Sequence changes in a nanobody against a secreted protein

The target is a secreted protein, or possibly one domain of it: MRSTIVPVALGTACVAAMTLGTGPAAAAAPTTAPPRGSGWEPAPSAPWDVAAGERCAFAIHGEPIVDEVVRRELPPPAEGVTRSAYKGDLVVRVTNKETGAHYDADVSGSAVVDVHASGAQFWRVVGPVLVGVGDGNLARGMYVVDGVYTIGISPTGSKTVTGPLVTTDSVCDRIA

The binder starts as this nanobody: EVQLVESGGGLVQAGGSLRLSCVASGIDLEYDMVAWYRQPPGNERDWVATILEDRLFYADSVKGRFTVSRDNAKNTLYLQMNSLEPEDTATYYCWDFDDEIWGQGTLVTVSS

Backbone model:
């Protein structure tokens, strides 16, 4: 269905660099970046919406309420792969759109992210990030994942979280 | 061929200090997520510290006493261990998350 291409909101979820909701196409903002500079540049996260049943049983809205995220490009590890570093303070207010209940998630983790031309991503993460899981090794939901871990994202958006120190905190449960 | 080689282990008195090194070859550590682990005698490997880019993360048991760092020119990861305690006795390993490879380990023995 052609409409699925448009409503797949790739830009919204992908632009939320420390929020792992959807595919990488919008994160390809560093696609043709010049040789990596030595400095960090602002990389603000976009607000987003997720329909009922896609992550939580109810529709949710994410709104960055503190956003000092910065990004820098790193040398690409291979042809067709973009590598970027992210860090900085991020608090995302996640709101249950049916009730108005919300949780302010501190998701100020640091990451190095590889984005492949296929749409696959590989995230190396220290600290908390917001991870929306539709399919993967966690139950469908919205989580603050914290610790020292990696996140593999398939081209279709399936997420695998693995690491020596991983805690998960269900945002859906908090704002149900 | 990717290799990680740890060195700098030895016998030290409680309260003392040691600096461990992990020299990498066949890979460039600068952008990798790289960690120190340790394996106490008869136990599983435990995570100690991680460096990612310019970010450092430590297990609670070592925070404030251990410092991880990297020298990109020497492609070497370091672990500075201060205020050592007998429970720090272990074989110390470096681990590269990107290539999923371990070094051979270096033994640290902290005597009381």
């Amino acid at each position: 269905m052609r409409s699925t291409i448009v409503p797949v909101a790739l830009g919204t979820a992908c632009v939320a660099a420390m929020t792992l909701g959807t595919g990488p196409a919008a994160a390809a903002a560093p696609t043709t970046a010049p040789p990596r500079g030595s400095g960090w540049e602002p990389a603000p996260s976009a607000p987003w919406d997720v329909a009922a049943g896609e992550r939580c049983a109810f529709a949710i809205h994410g709104e960055p309420i503190v956003d000092e995220v910065v990004r820098r490009e790193l040398p690409p590890p291979a042809e067709g792969v973009t590598r970027s570093a992210y860090k900085g303070d991020l608090v995302v207010r996640v709101t249950n759109k049916e009730t108005g209940a919300h949780y302010d998630a501190d998701v100020s983790g640091s990451a190095v992210v590889d984005v492949h031309a296929s749409g696959a991503q590989f995230w190396r993460v220290v600290g908390p990030v917001l991870v929306g899981v539709g399919d993967g090794n966690l139950a469908r939901g919205m989580y603050v994942v914290d610790g020292v871990y990696t996140i593999g994202i398939s081209p279709t958006g399936s997420k695998t979280v693995t690491g020596p120190l991983v805690t998960t905190d269900s945002v859906c449960d908090r704002i149900a | 061929e990717v290799q990680l080689v740890e060195s700098g282990g030895g016998l030290v008195q409680a309260g003392g200090s040691l600096r461990l090194s992990c020299v990498a070859s066949g890979i460039d550590l600068e952008y990798d997520m790289v960690a120190w682990y340790r394996q106490p005698p008869g136990n599983e490997r435990d995570w100690v510290a991680t460096i990612l880019e310019d970010r450092l993360f430590y297990a609670d048991s070592v925070k404030g006493r251990f410092t991880v760092s990297r020298d990109n020119a020497k492609n070497t990861l370091y672990l500075q261990m201060n205020s050592l305690e007998p429970e720090d006795t272990a074989t110390y390993y470096c681990w590269d998350f990107d290539d999923e490879i371990w070094g051979q380990g270096t033994l640290v023995t902290v005597s009381s």

Every structure and binding outcome here is a computed prediction, with no experimental measurement behind it.

Q: Is predicted binding to the target enhanced by E53F+F97L?

A: No, diminished. Binder E53 gives up a salt bridge with target R72, and the new phenylalanine settles among target W40, A85 and S110 to V112. Binder L97 keeps target T150 but loses V148 and P164, which F97 reached. Either substitution could be responsible, and the starting design remains the current lead.

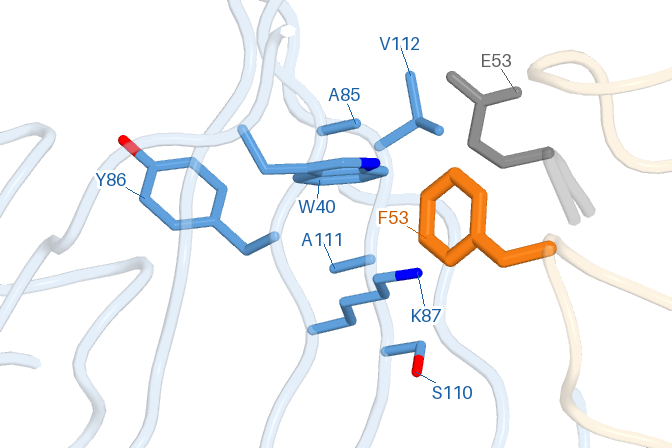
E53F near target W40, A85 and V112, with the old side chain gray, the new one orange and target residues blue. Here and below, any dashes link polar atoms that lie close in one sampled model; the text goes by what most predictions agree on, which may be fewer bonds.

Q: Is the target expected to be bound less tightly after T50M+D98N?

A: No, about equally tightly. The binder shifts, and its longer M50 reaches target V126 as well as V148. Binder N98 rests against target F122, giving up the aspartate's salt bridges to target R83 and R124. Gains and losses may cancel, and neither substitution is kept.

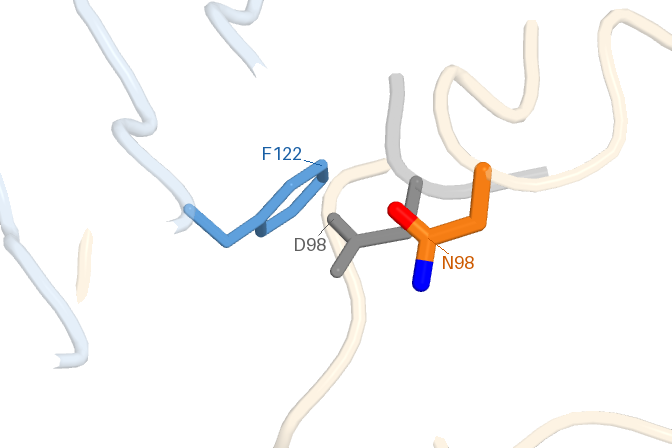
D98N beside target F122, with the old binder overlaid on the new pose.

Q: How would you describe the predicted impact of Y31N+T50L on binding?

A: Negative, most likely. Binder Y31 lay against target L74 and P75, whereas the small, polar asparagine finds no stable partner. Binder position 50 moves from target V148 to V126, and the nanobody docks differently, perhaps for want of the ring. The current lead stands.

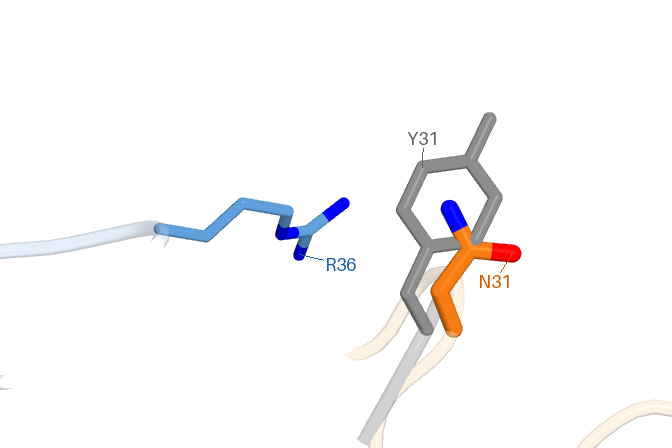
Y31N and target R36, with the old binder overlaid on the new pose.

Q: Is Y31V+D54Y predicted to bind less well than the current lead?

A: Yes, far less well. The mutant removes both the ring that met target L74 and P75 and the acid that paired with target K87. No reliable binding arrangement emerges, so there are no new contacts to explain the drop. Both substitutions are discarded.

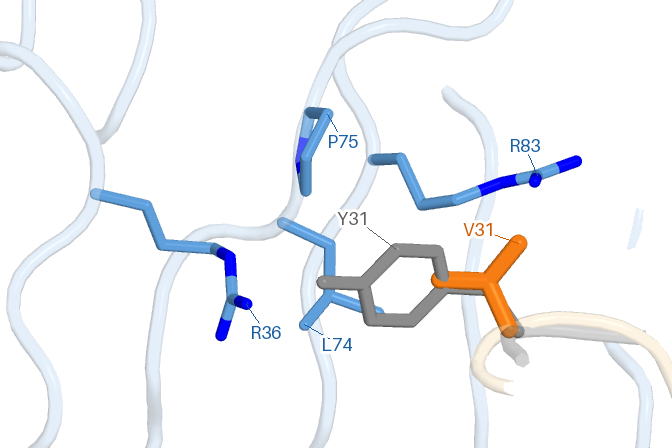
Y31V placed on the earlier design's pose, near target L74, P75 and R83.

Q: Does Y31F+E53L tend to improve or spoil predicted binding?

A: It tends to improve it, greatly. Binder F31 keeps a ring against target L74 and now meets R72 instead of P75. Binder L53 trades the glutamate's salt bridge with target R72 for contact with A85, S110 and V112. Leucine plausibly suits this largely nonpolar patch, though its effect cannot be separated from that of F31. This mutant becomes the current lead.

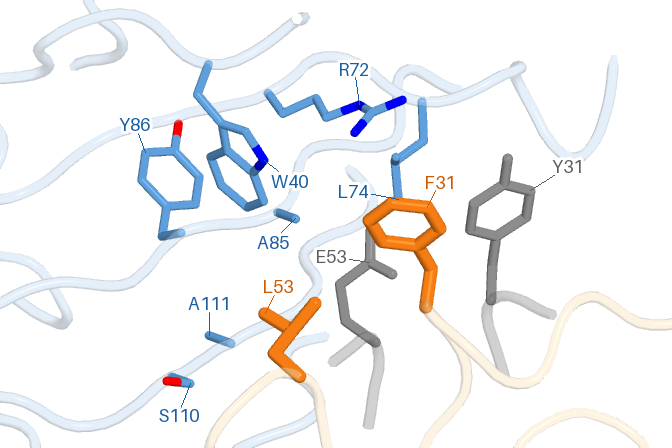
Y31F+E53L among target W40, R72, L74, A85 and S110.

Q: Is modelled binding enhanced by L52Y+L56F?

A: No, sharply diminished. Binder L52 nestled against target A111 and R124 to V126, while binder L56 only grazed V126. The larger rings may not fit there, but the mutant cannot be placed with confidence, so crowding is only a guess. The current lead is unchanged.

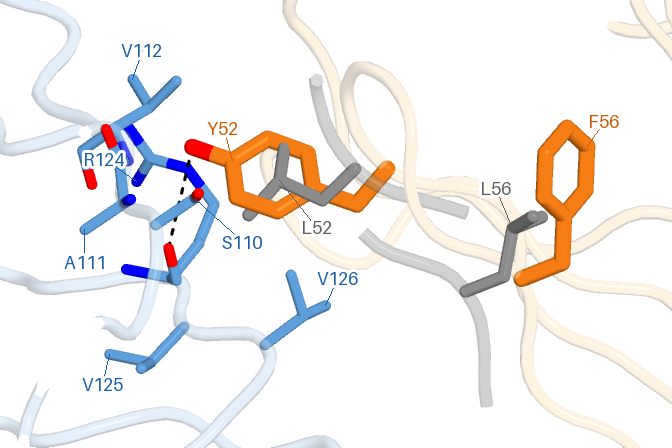
L52Y+L56F with target S110 to V112 and R124 to V126.

Q: Should we expect the target to be bound less tightly after L53T+R55I?

A: Yes, much less tightly. Binder T53 only brushes the target, where leucine sat against A85, S110 and V112. Binder I55 cannot reproduce the arginine's hydrogen bond to the target S108 backbone and lies by target W40 instead. The pose shifts, and binder F31 loses target R72 and L74, suggesting that these contacts depend on one another. Neither substitution is retained.

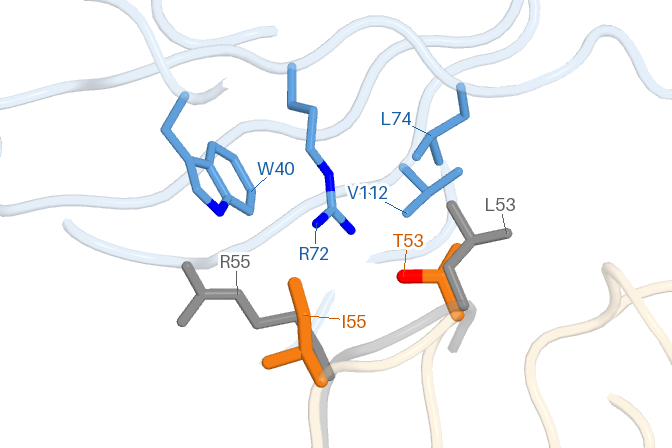
L53T+R55I near target W40, R72, L74 and V112, with the old binder overlaid on the new pose.

Q: What is the predicted impact of M33Q+L52D on binding?

A: Strongly negative, most likely. Binder M33 lay along target R124, and binder L52 against A111 and R124 to V126. Burying an aspartate beside those valines would probably be costly, although no trustworthy pose is available to check this, and the polar glutamine may also contribute. The current lead stays.

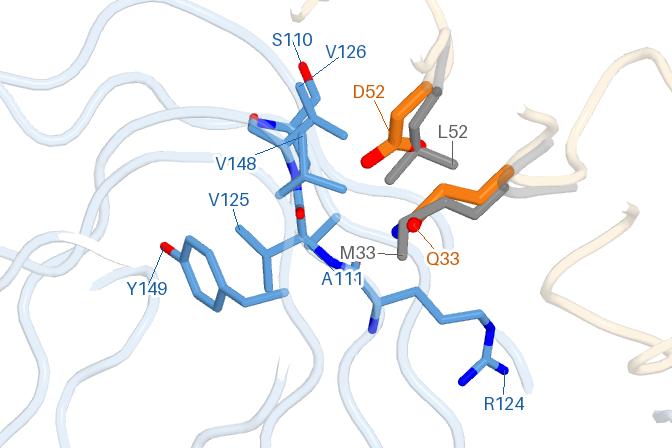
M33Q+L52D placed on the earlier design's pose, near target A111, R124 to V126 and V148.

Q: Is R55L+L56R expected to bind less well than the current lead?

A: Yes, far less well. Neither new side chain holds a lasting contact, so an arginine one position along does not replace binder R55 at target S108, S110 and V126. The binder shifts, and its F31 again leaves target R72 and L74. Placement of the charge seems to matter, since net charge is unchanged. The mutant is dropped.

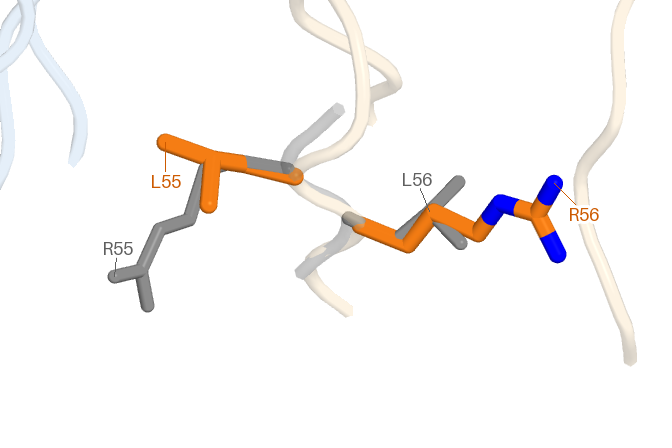
R55L+L56R with the old binder overlaid on the new pose and no target residue near enough to draw.

Q: Could you tell me whether F31E+M33L tends to improve or spoil computed binding?

A: It tends to spoil it badly. Binder E31 keeps target L74, loses R72 and forms a salt bridge with R83, while binder L33 keeps target R124 and adds V148. These contacts do not readily explain so large a fall, though the new ion pair may be poor compensation for the ring. The current lead holds.

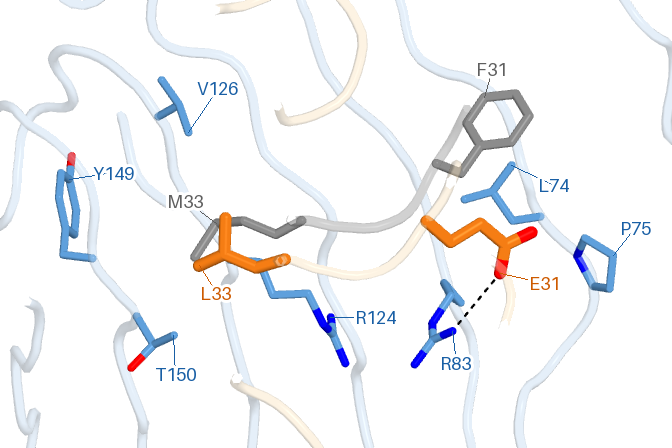
F31E+M33L with target L74, R83, R124 and V126.

Q: Is predicted binding enhanced by L53V+D98Y?

A: No, diminished. The shorter binder V53 touches target W40 and K87 instead of A85, S110 and V112. Binder Y98 lies against target R83 and R124 and hydrogen bonds to R83, but the aspartate's salt bridges are gone. The cost cannot be assigned to either substitution from this mutant, and both are set aside.

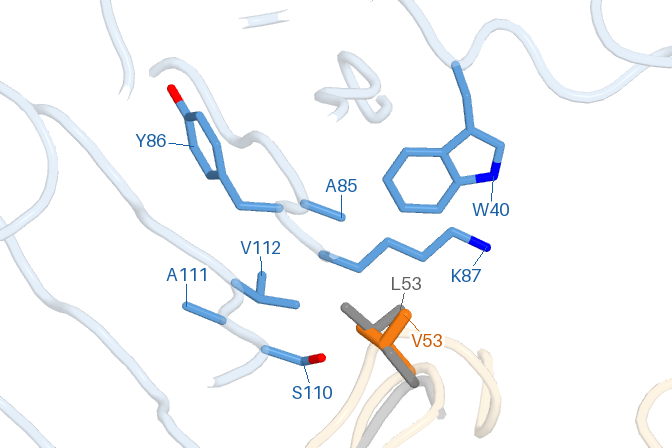
L53V among target W40, A85, K87, S110 and V112.

Q: Will the target be bound less tightly after F31W+R55Y, according to the prediction?

A: Yes, less tightly. Despite its size, binder W31 retains target L74 but not R72. Binder Y55 stays against target S110 and V126, hydrogen bonding to S110 rather than the S108 backbone, while binder D54 loses its own bond to S110. The bulky rings may disturb the local fit, and neither is kept.

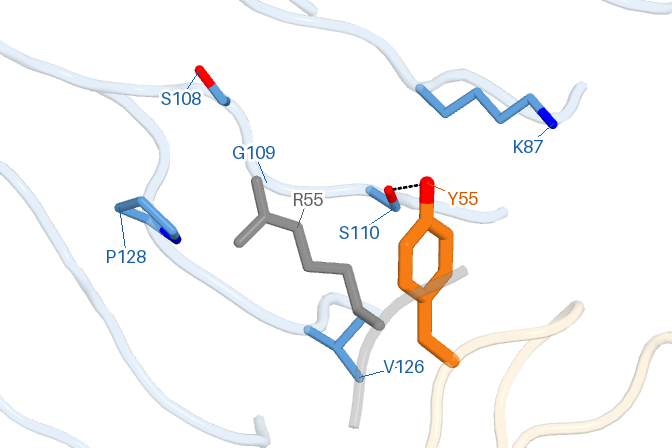
R55Y beside target S108, S110 and V126.

Q: How would you describe the expected impact of R55K+D98N on binding?

A: Positive, most likely. Binder K55 preserves the hydrogen bond to the target S108 backbone and the contact with V126. Binder N98 stays against target R124 without the former salt bridges, which suggests they are dispensable. Binder M33 gains target V125 and V126, although binder L53 loses A85 and V112, so the source of the benefit is unclear. This mutant becomes the current lead.

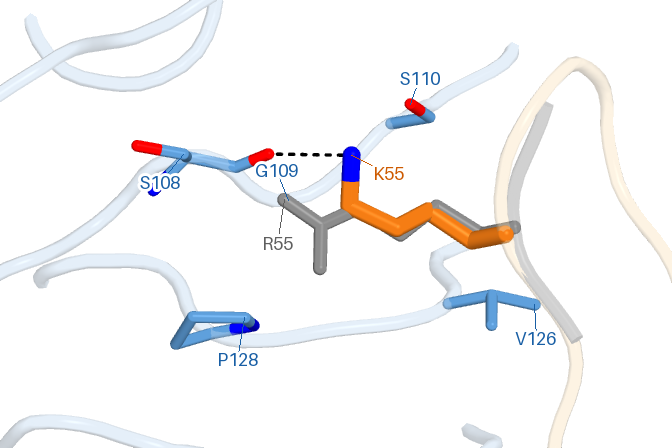
R55K beside target S108 to S110, V126 and P128.

Q: Is F57Y+N98H predicted to bind less well than the current lead?

A: No, it is predicted to bind better. Binder Y57 keeps its ring on target V126, G147 and V148, leaves L165, reaches G127 and hydrogen bonds to D146, presumably through its added hydroxyl. Binder H98 retains target R124 and adds V112. Either gain could help, and both substitutions join the current lead.

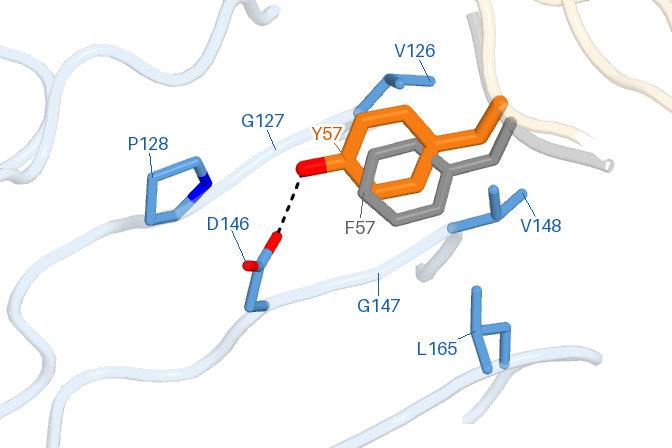
F57Y with target V126, G127 and D146 to V148.

Q: Does L53V+F97V tend to improve or spoil modelled binding?

A: It seems to do neither. Binder V53 keeps target W40 and exchanges A85 and S110 for K87. Binder V97 gives up target V148 and P164, merely skimming R124 and T150. Other residues may compensate, as binder F31 reaches target W40 and A85, and binder L52 reaches V112. The current lead is retained.

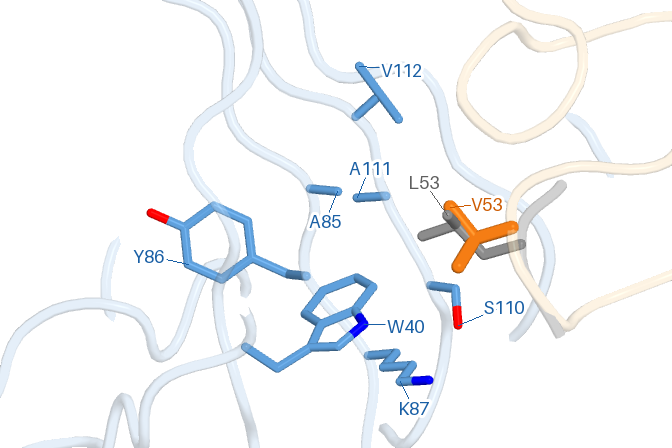
L53V near target W40, A85, K87 and S110.

Q: Is computed binding enhanced by M33T+F97Y?

A: No, diminished. Binder M33 stretched along target R124 to V126, whereas the short threonine hardly reaches the surface. Binder Y97 keeps target P164 but loses V148, and binder W47 loses both. Thinner nonpolar packing is a plausible cause, and neither substitution is adopted.

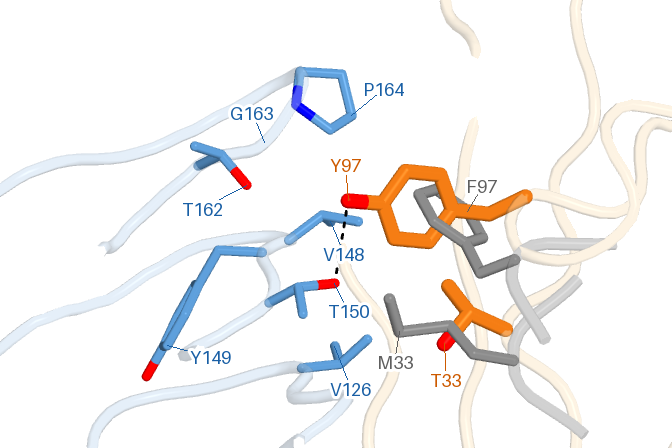
M33T+F97Y with target V126, V148, T150 and P164.

The best design overall carries Y31F+E53L+R55K+F57Y+D98H and is predicted to bind far better than the start, with a confidently modelled interface.

Its sequence is: EVQLVESGGGLVQAGGSLRLSCVASGIDLEFDMVAWYRQPPGNERDWVATILLDKLYYADSVKGRFTVSRDNAKNTLYLQMNSLEPEDTATYYCWDFHDEIWGQGTLVTVSS

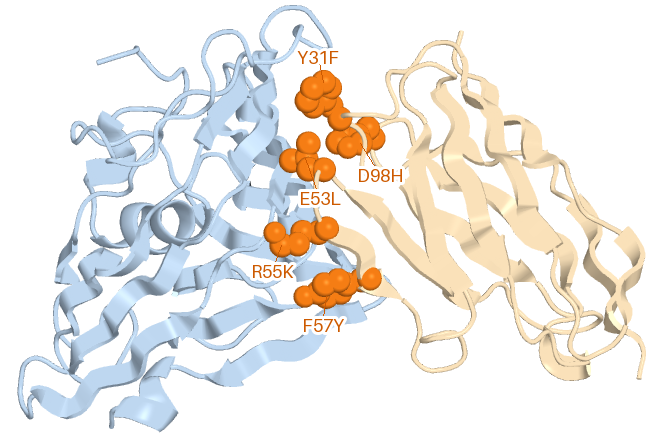
The final complex, with the target pale blue, the binder pale orange and side chains that differ from the start as orange spheres.

What does this target want from a binder? Because substitutions came in pairs, preferences at single positions are inferences. The predictions favor nonpolar coverage of the target strands around A111, V126 and V148, led by the binder's second binding loop, CDR2. Numbering the nanobody sequentially, that means leucine at 52, leucine or perhaps valine at 53, and an aspartate at 54 to hydrogen bond with target S110. They also favor a long, positive side chain at 55 that reaches the target S108 backbone, and a tyrosine at 57 that combines packing with a bond to target D146.

Around that loop, the predictions favor binder F31 against target R72 and L74, binder M33 along target R124 to V126, and binder W47 and F97 over target V148 and P164, though the ring at 97 appears replaceable in some settings. Binder position 98 need not be acidic, as asparagine or histidine sits well by target R124. The predictions disfavor mutants that put charge or extra bulk at binder position 52, remove the ring at 31 or enlarge it to tryptophan, replace M33, or strip the positive charge from 55.